Target, a Bacteroidota protein containing a translation elongation factor EFTu/EF1A C-terminal domain: MVNDLIIIKASLSMKKTEDGGRKSGFLSGYRPSHVFEMPTDLSNLKTYIGDIQFEGQELFYPGETKIVTVRFLRHPAIEKHIRVGQKWFINEGAITLGTGEILEVLT

Starting nanobody (VHH): QLQLVESGGGLVQAGGSLRLSCTASGSTVIMGWFRQGPGKEREFVAYIWTGDGSTYYADSVKGRFTISRDNAKNTLYLQMNSLKSEDTAVYYCAALGTKNVFPPVWGKGTRVTVSS

Here is the predicted structure of the unmutated complex.
Amino acid sequence: MVNDLIIIKASLSMKKTEDGGRKSGFLSGYRPSHVFEMPTDLSNLKTYIGDIQFEGQELFYPGETKIVTVRFLRHPAIEKHIRVGQKWFINEGAITLGTGEILEVLT
Amino acid sequence: QLQLVESGGGLVQAGGSLRLSCTASGSTVIMGWFRQGPGKEREFVAYIWTGDGSTYYADSVKGRFTISRDNAKNTLYLQMNSLKSEDTAVYYCAALGTKNVFPPVWGKGTRVTVSS
Repeated sequence: MVNDLIIIKASLSMKKTEDGGRKSGFLSGYRPSHVFEMPTDLSNLKTYIGDIQFEGQELFYPGETKIVTVRFLRHPAIEKHIRVGQKWFINEGAITLGTGEILEVLT
Repeated sequence: QLQLVESGGGLVQAGGSLRLSCTASGSTVIMGWFRQGPGKEREFVAYIWTGDGSTYYADSVKGRFTISRDNAKNTLYLQMNSLKSEDTAVYYCAALGTKNVFPPVWGKGTRVTVSS
């Protein structure tokens, strides 16, 4: 049996709607694109899949900052980025909606 | 729109040093350097987060190159030491802006030639 997930605790800061963030909040289980690398252009934008987990049935609103759990699909290319203090972008397509910072690697 | 102006390229002998500069005209989230050698694709060199100064380097330059930023001048630097012939390339400044983070904005590039 293989563990295909990388699990981290992170501080996630979502952009305000007026600053180009989401129009609405999201529930736990939200699965945006995660970007760790600066691309040469949009055709080279490398994204990783992972869901954002937090307790309760409350929405995470644009403009908020919260401590969350993120569960990434394990992939050799993402592993070099998984360290305390690593920052990254939360995207939908090419649109950046927030940033995260790894606080703890739970694995 | 965000604009980037590089300088500091030139001819240097192997083992030598060179410092590149890049001035940005606006706010950035990340600034960094890429390079393109003869017959090669453009490759990542290093970047820095403009907020807390966190830095990241390609394995090929780690220990030899240092990226830094002067926040007051909105200027990015790349200190290149122990230069090798394989470091010969056009070096491009790149930045991720605050409003439209992607795609990166690029400078015109500055040529670095390392002679043996």

The site combined a stretch of β-sheet around target Phe89 with a target loop carrying Met38, Pro39, Thr40 and Leu42. The binder's CDR3 loop covered these largely nonpolar surfaces with Leu96, Val101, Phe102, Pro103 and Pro104, while its CDR2 region faced a polar edge formed by target Arg83, Gln86 and Lys87. Numbering is sequential along each chain, not by an antibody scheme. All structures and effects described here are model predictions, untested by experiment.

## Mutant 1: P103K/P104F

With P103K/P104F, computed binding went down sharply. Binder Pro103 had rested on target Leu42, and Pro104 on target Met38 and Pro39, but the mutant could not be placed reliably. Losing both prolines may have loosened CDR3, though the two effects could not be separated.

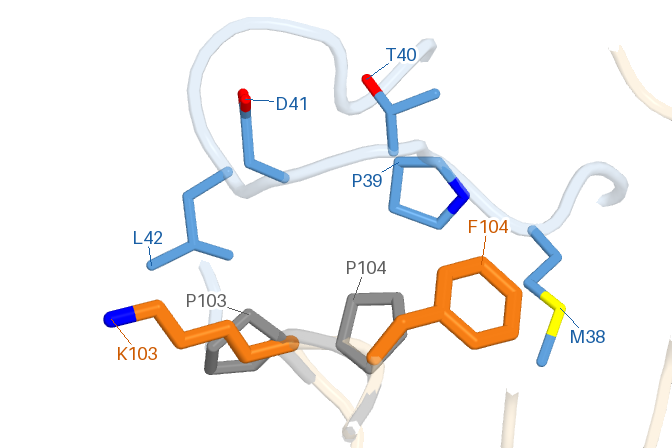
P103K/P104F, overlaid on the earlier pose near target Met38, Pro39 and Leu42, with old side chains gray, new ones orange and target residues blue. These views use one predicted model apiece and draw its polar contacts as dashes; the text goes by what most predictions agree on, which may be fewer bonds.

## Mutant 2: P104F

P104F alone was predicted to bind far more weakly than the starting design. No dependable pose remained, so this edit sufficed to disrupt the modelled complex. A phenyl group probably could not fit where the compact proline ring had met target Met38 and Pro39.

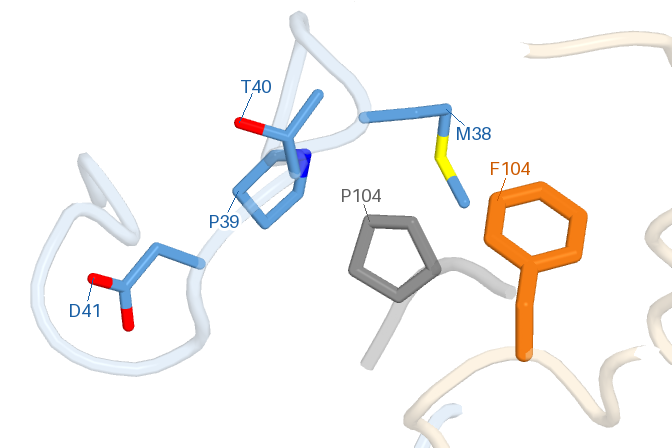
P104F beside target Met38, Pro39 and Thr40.

## Mutant 3: Y56L/V101K

Y56L/V101K made predicted binding much weaker and left the pose uncertain. Binder Tyr56 had lain against target Arg83 and Gln86, and Val101 against target Phe89 and Thr96. The pair put a purely nonpolar side chain at the polar edge and a charge on the hydrophobic patch, and either could have been costly.

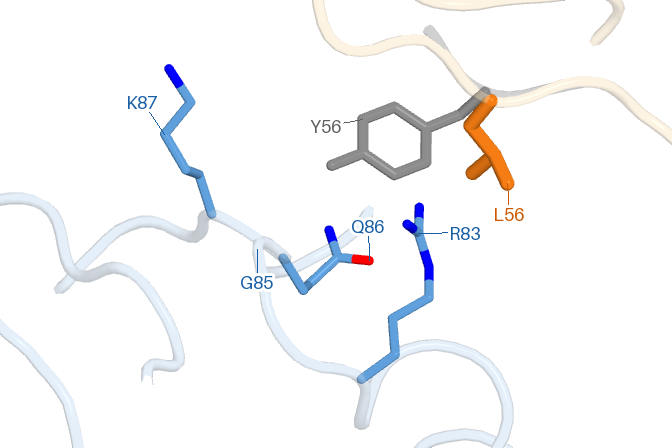
Y56L, overlaid on the earlier pose near target Arg83, Gln86 and Lys87.

## Mutant 4: F102Y/P104N

The F102Y/P104N mutant was much less likely to bind, by the model, which found no convincing placement. Binder Phe102 had nestled among target Val35, Pro39, Leu45, Phe89 and Asn91, with Pro104 alongside on the target loop. A new hydroxyl and amide may have been hard to bury in such nonpolar surroundings.

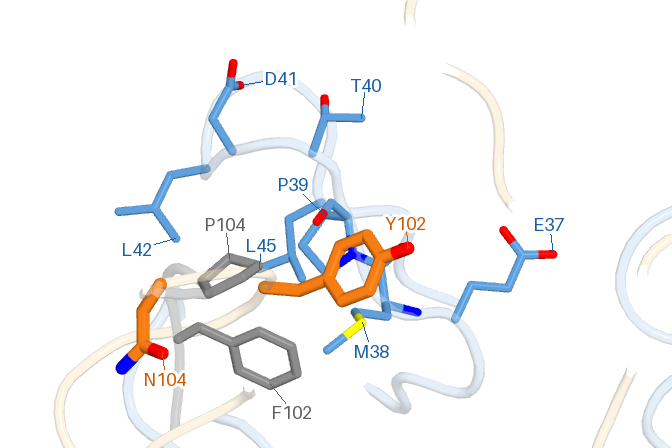
F102Y/P104N, overlaid on the earlier pose near target Met38, Pro39 and Leu45.

## Mutant 5: Y56R

Y56R made predicted binding stronger, and this mutant became the working design. Tyrosine had simply leaned on target Arg83 and Gln86, whereas arginine kept the Arg83 contact and hydrogen-bonded to Gln86. That bond plausibly outweighed both the nearness of two positive charges and the loss of binder Ala94's contact with target Met38.

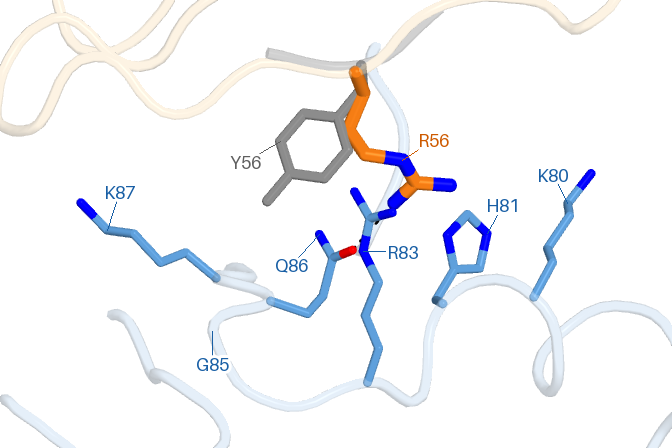
Y56R among target His81, Arg83 and Gln86.

## Mutant 6: V101Y

V101Y was expected to hurt binding badly. Tyrosine touched target Phe89 and Thr96 just as valine had, but binder Val29 lost its contact with Phe89. The large ring may have crowded the binder side chains gathered around that target residue.

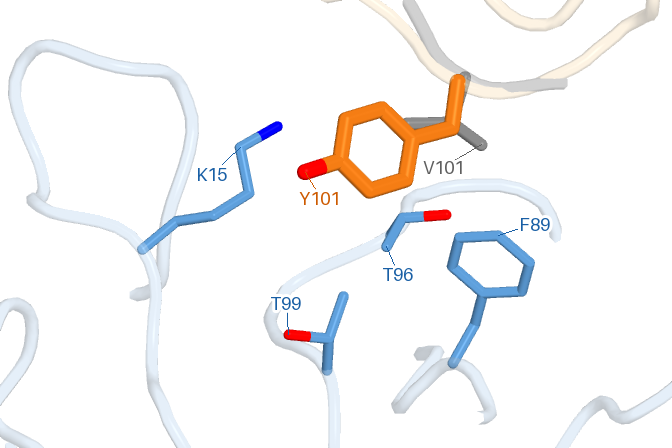
V101Y near target Lys15, Phe89 and Thr96.

## Mutant 7: P103R

After P103R, computed binding fell steeply, and the binder had no well-defined position. The proline had offered target Leu42 a small nonpolar surface while restraining the CDR3 backbone. A flexible, charged arginine probably did neither job well.

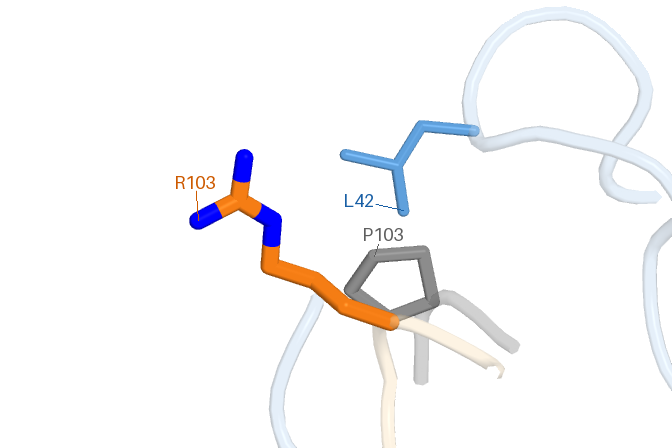
P103R beside target Leu42.

## Mutant 8: V101I

The V101I mutant was predicted to bind much more weakly. Isoleucine retained valine's contacts with target Phe89 and Thr96, and binder Asp52 no longer sat near the like-charged target Glu101, which should if anything have helped. These contacts did not explain the result.

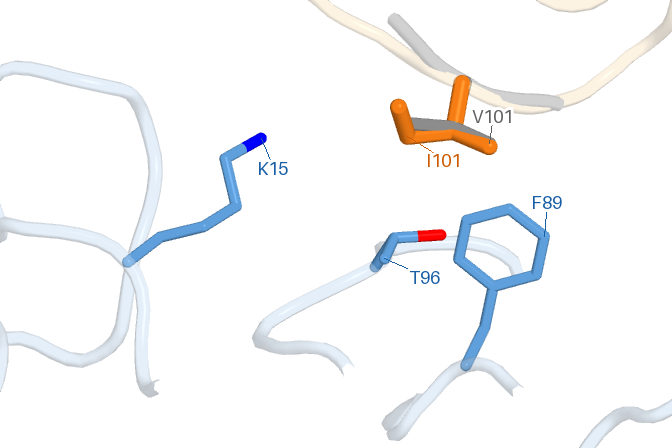
V101I near target Lys15, Phe89 and Thr96.

## Mutant 9: I30V/R56K

With I30V/R56K, computed binding went up, and both edits were carried into the working design. Binder Val30 kept isoleucine's contact with target Phe89 but gave up one with Met38. Binder Lys56 hydrogen-bonded to target His81 in place of Gln86 and no longer pressed against Arg83, although their charges stayed close.

Binder Trp49 also gained contact with target Thr99, and binder Asp52 now packed against target Lys87. The CDR2 side may have settled more snugly, but neither edit could be credited alone.

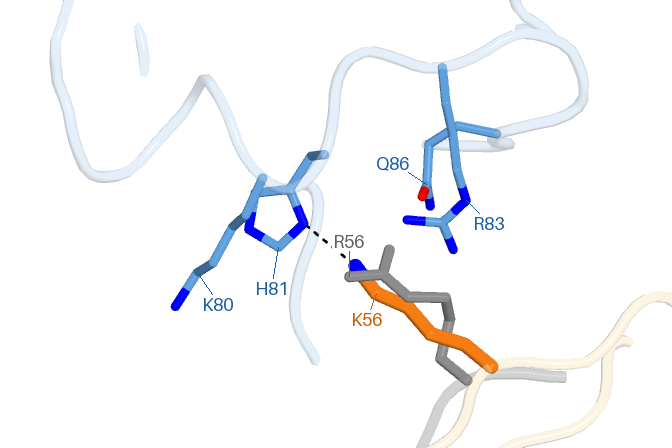
R56K among target His81, Arg83 and Gln86.

## Mutant 10: V30Y

V30Y left predicted binding far weaker than in the new working design, with no trustworthy pose. Valine had shared target Phe89 with several other binder side chains. Since isoleucine had also fitted here, tyrosine was probably too bulky.

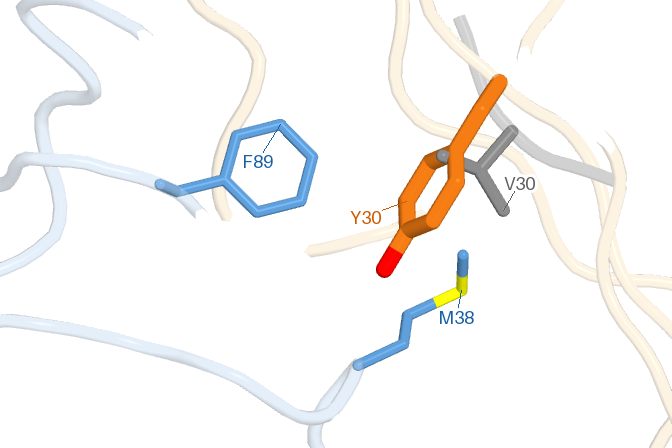
V30Y beside target Met38 and Phe89.

## Mutant 11: Y47S/P104I

Y47S/P104I made the nanobody much less likely to bind, by the model, and its placement became unclear. Binder Tyr47 had touched target Met38 and hydrogen-bonded to Gln86, a span serine was probably too short to cover. Isoleucine also replaced the proline on target Met38 and Pro39, so either edit could have been responsible.

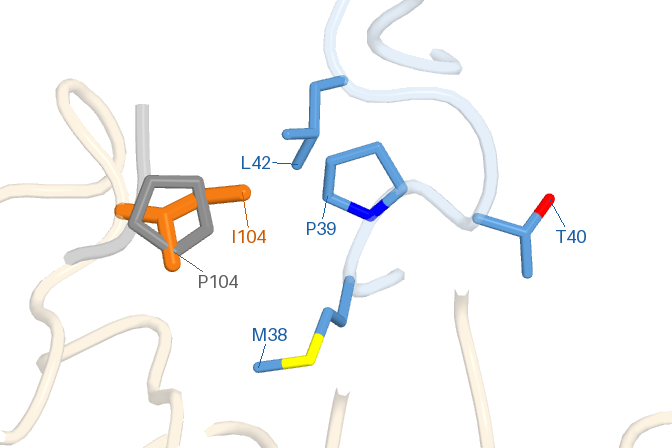
P104I near target Met38, Pro39 and Leu42.

## Mutant 12: L96P

L96P sent computed binding down a long way, and no reliable complex emerged. Binder Leu96 had bridged target Met38 and Phe89, linking the two halves of the site. Proline has less reach and lacks a backbone NH, so it may have both broken that bridge and distorted the base of CDR3.

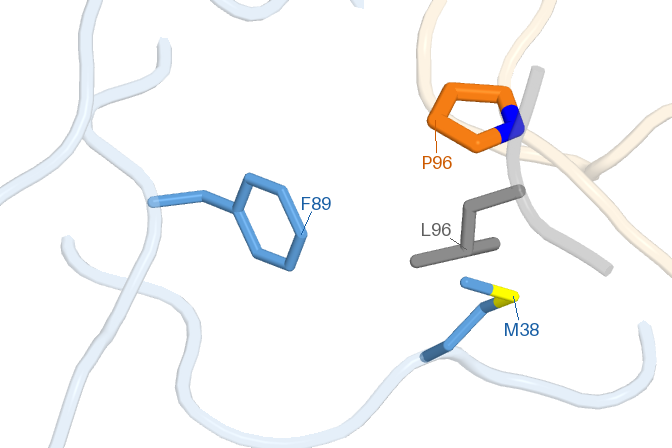
L96P beside target Met38 and Phe89.

## Mutant 13: P103W

P103W was predicted to bind far more weakly. Where proline had met target Leu42, tryptophan lay against target Met38, Pro39 and Phe89, and the pose shifted. New contacts appeared, including a backbone hydrogen bond from binder Asn100 to target Lys15, but binder Val29 left target Phe89 and binder Asp52 stopped packing against target Lys87. The indole seemed to gain its contacts at the expense of the overall fit.

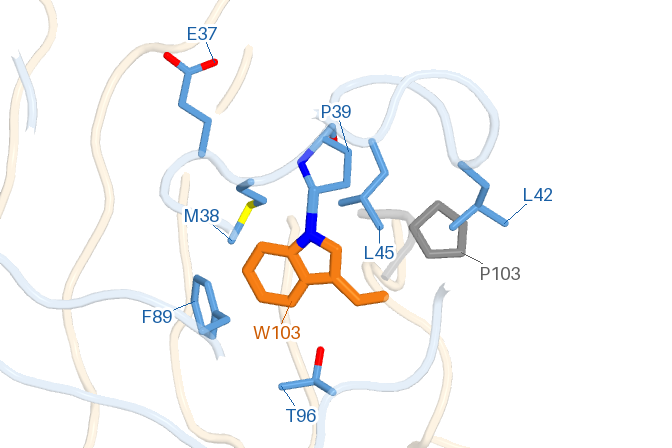
P103W among target Met38, Pro39, Leu42 and Phe89.

## Mutant 14: K56A/K99Q

K56A/K99Q was expected to hurt binding severely, and the model could not settle on a pose. Alanine could not make binder Lys56's side-chain interactions near target His81, whereas binder Lys99 had only grazed target Lys15. That made K56A the likelier cause, though it was not tried alone.

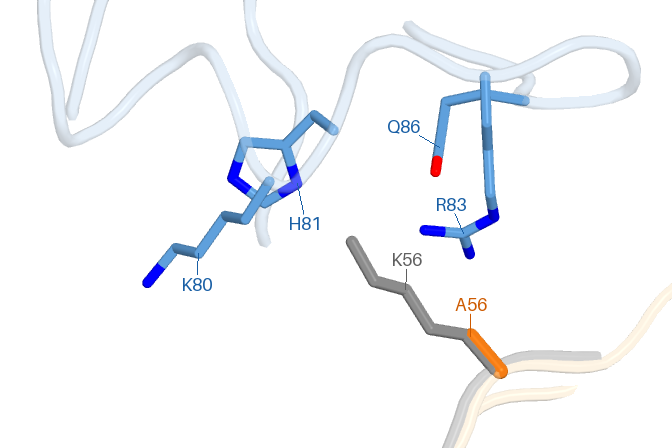
K56A, overlaid on the earlier pose near target His81, Arg83 and Gln86.

## Mutant 15: K56Y/P104G

For K56Y/P104G, predicted binding was much weaker and the orientation unresolved. The pair removed the lysine bonded to target His81 and the ring resting on target Met38 and Pro39. Binder Tyr56 had allowed a defined pose in the starting design, so suspicion fell mainly on the flexible glycine, without proof.

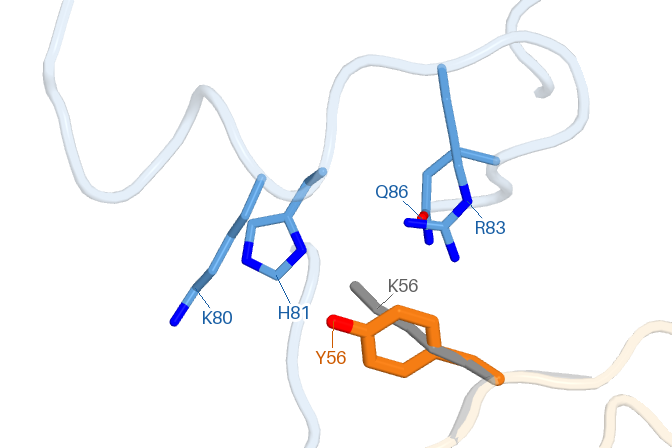
K56Y, overlaid on the earlier pose near target His81, Arg83 and Gln86.

## Mutant 16: F102V

F102V brought a large drop in computed binding, with no credible placement. Binder Phe102 had reached target Val35, Pro39, Leu45 and Phe89 at once. Valine was still hydrophobic, but presumably too small to fill that hollow.

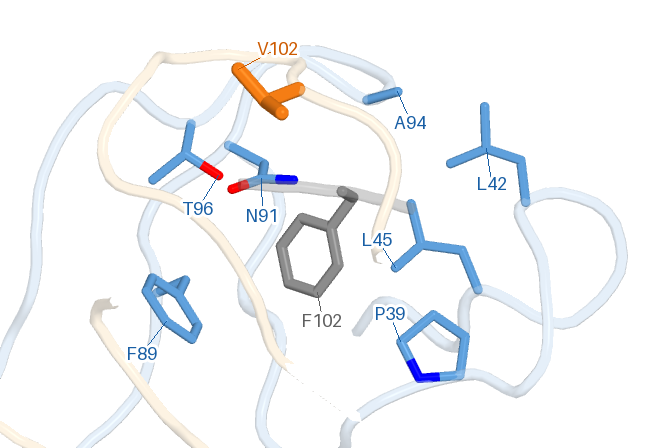
F102V near target Pro39, Leu45 and Phe89.

## What this target wants

The best design came from mutant 9 and differed from the start by I30V/Y56K: QLQLVESGGGLVQAGGSLRLSCTASGSTVVMGWFRQGPGKEREFVAYIWTGDGSTKYADSVKGRFTISRDNAKNTLYLQMNSLKSEDTAVYYCAALGTKNVFPPVWGKGTRVTVSS

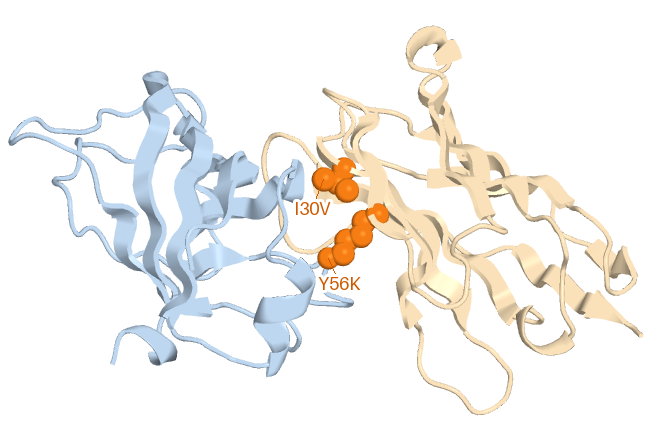
The final complex, with the target pale blue, the binder pale orange and the I30V/Y56K side chains as orange spheres.

This design was predicted to bind far more tightly than the start, although its modelled interface was only moderately confident.

The predictions favored a closely fitted nonpolar surface over target Met38 and Phe89. On the binder, that meant a bridging Leu96, a full aromatic ring at Phe102 and small branched side chains at positions 30 and 101, where even V101I was disfavored. They also favored keeping binder Pro103 and Pro104 against the target loop. Around this core, the best design retained binder Val29 and Trp49 on target Phe89, binder Phe34 and Tyr47 on target Met38, a salt bridge from Asp52 to target Lys87, and a hydrogen bond from Trp106 to the backbone of target Thr40.

At the polar edge, the predictions favored a long, flexible hydrogen-bond donor, arginine or lysine, at binder position 56, despite nearby target Arg83. They argued against adding bulk or charge to the hydrophobic core, shrinking binder Phe102, or removing or adding prolines in CDR3.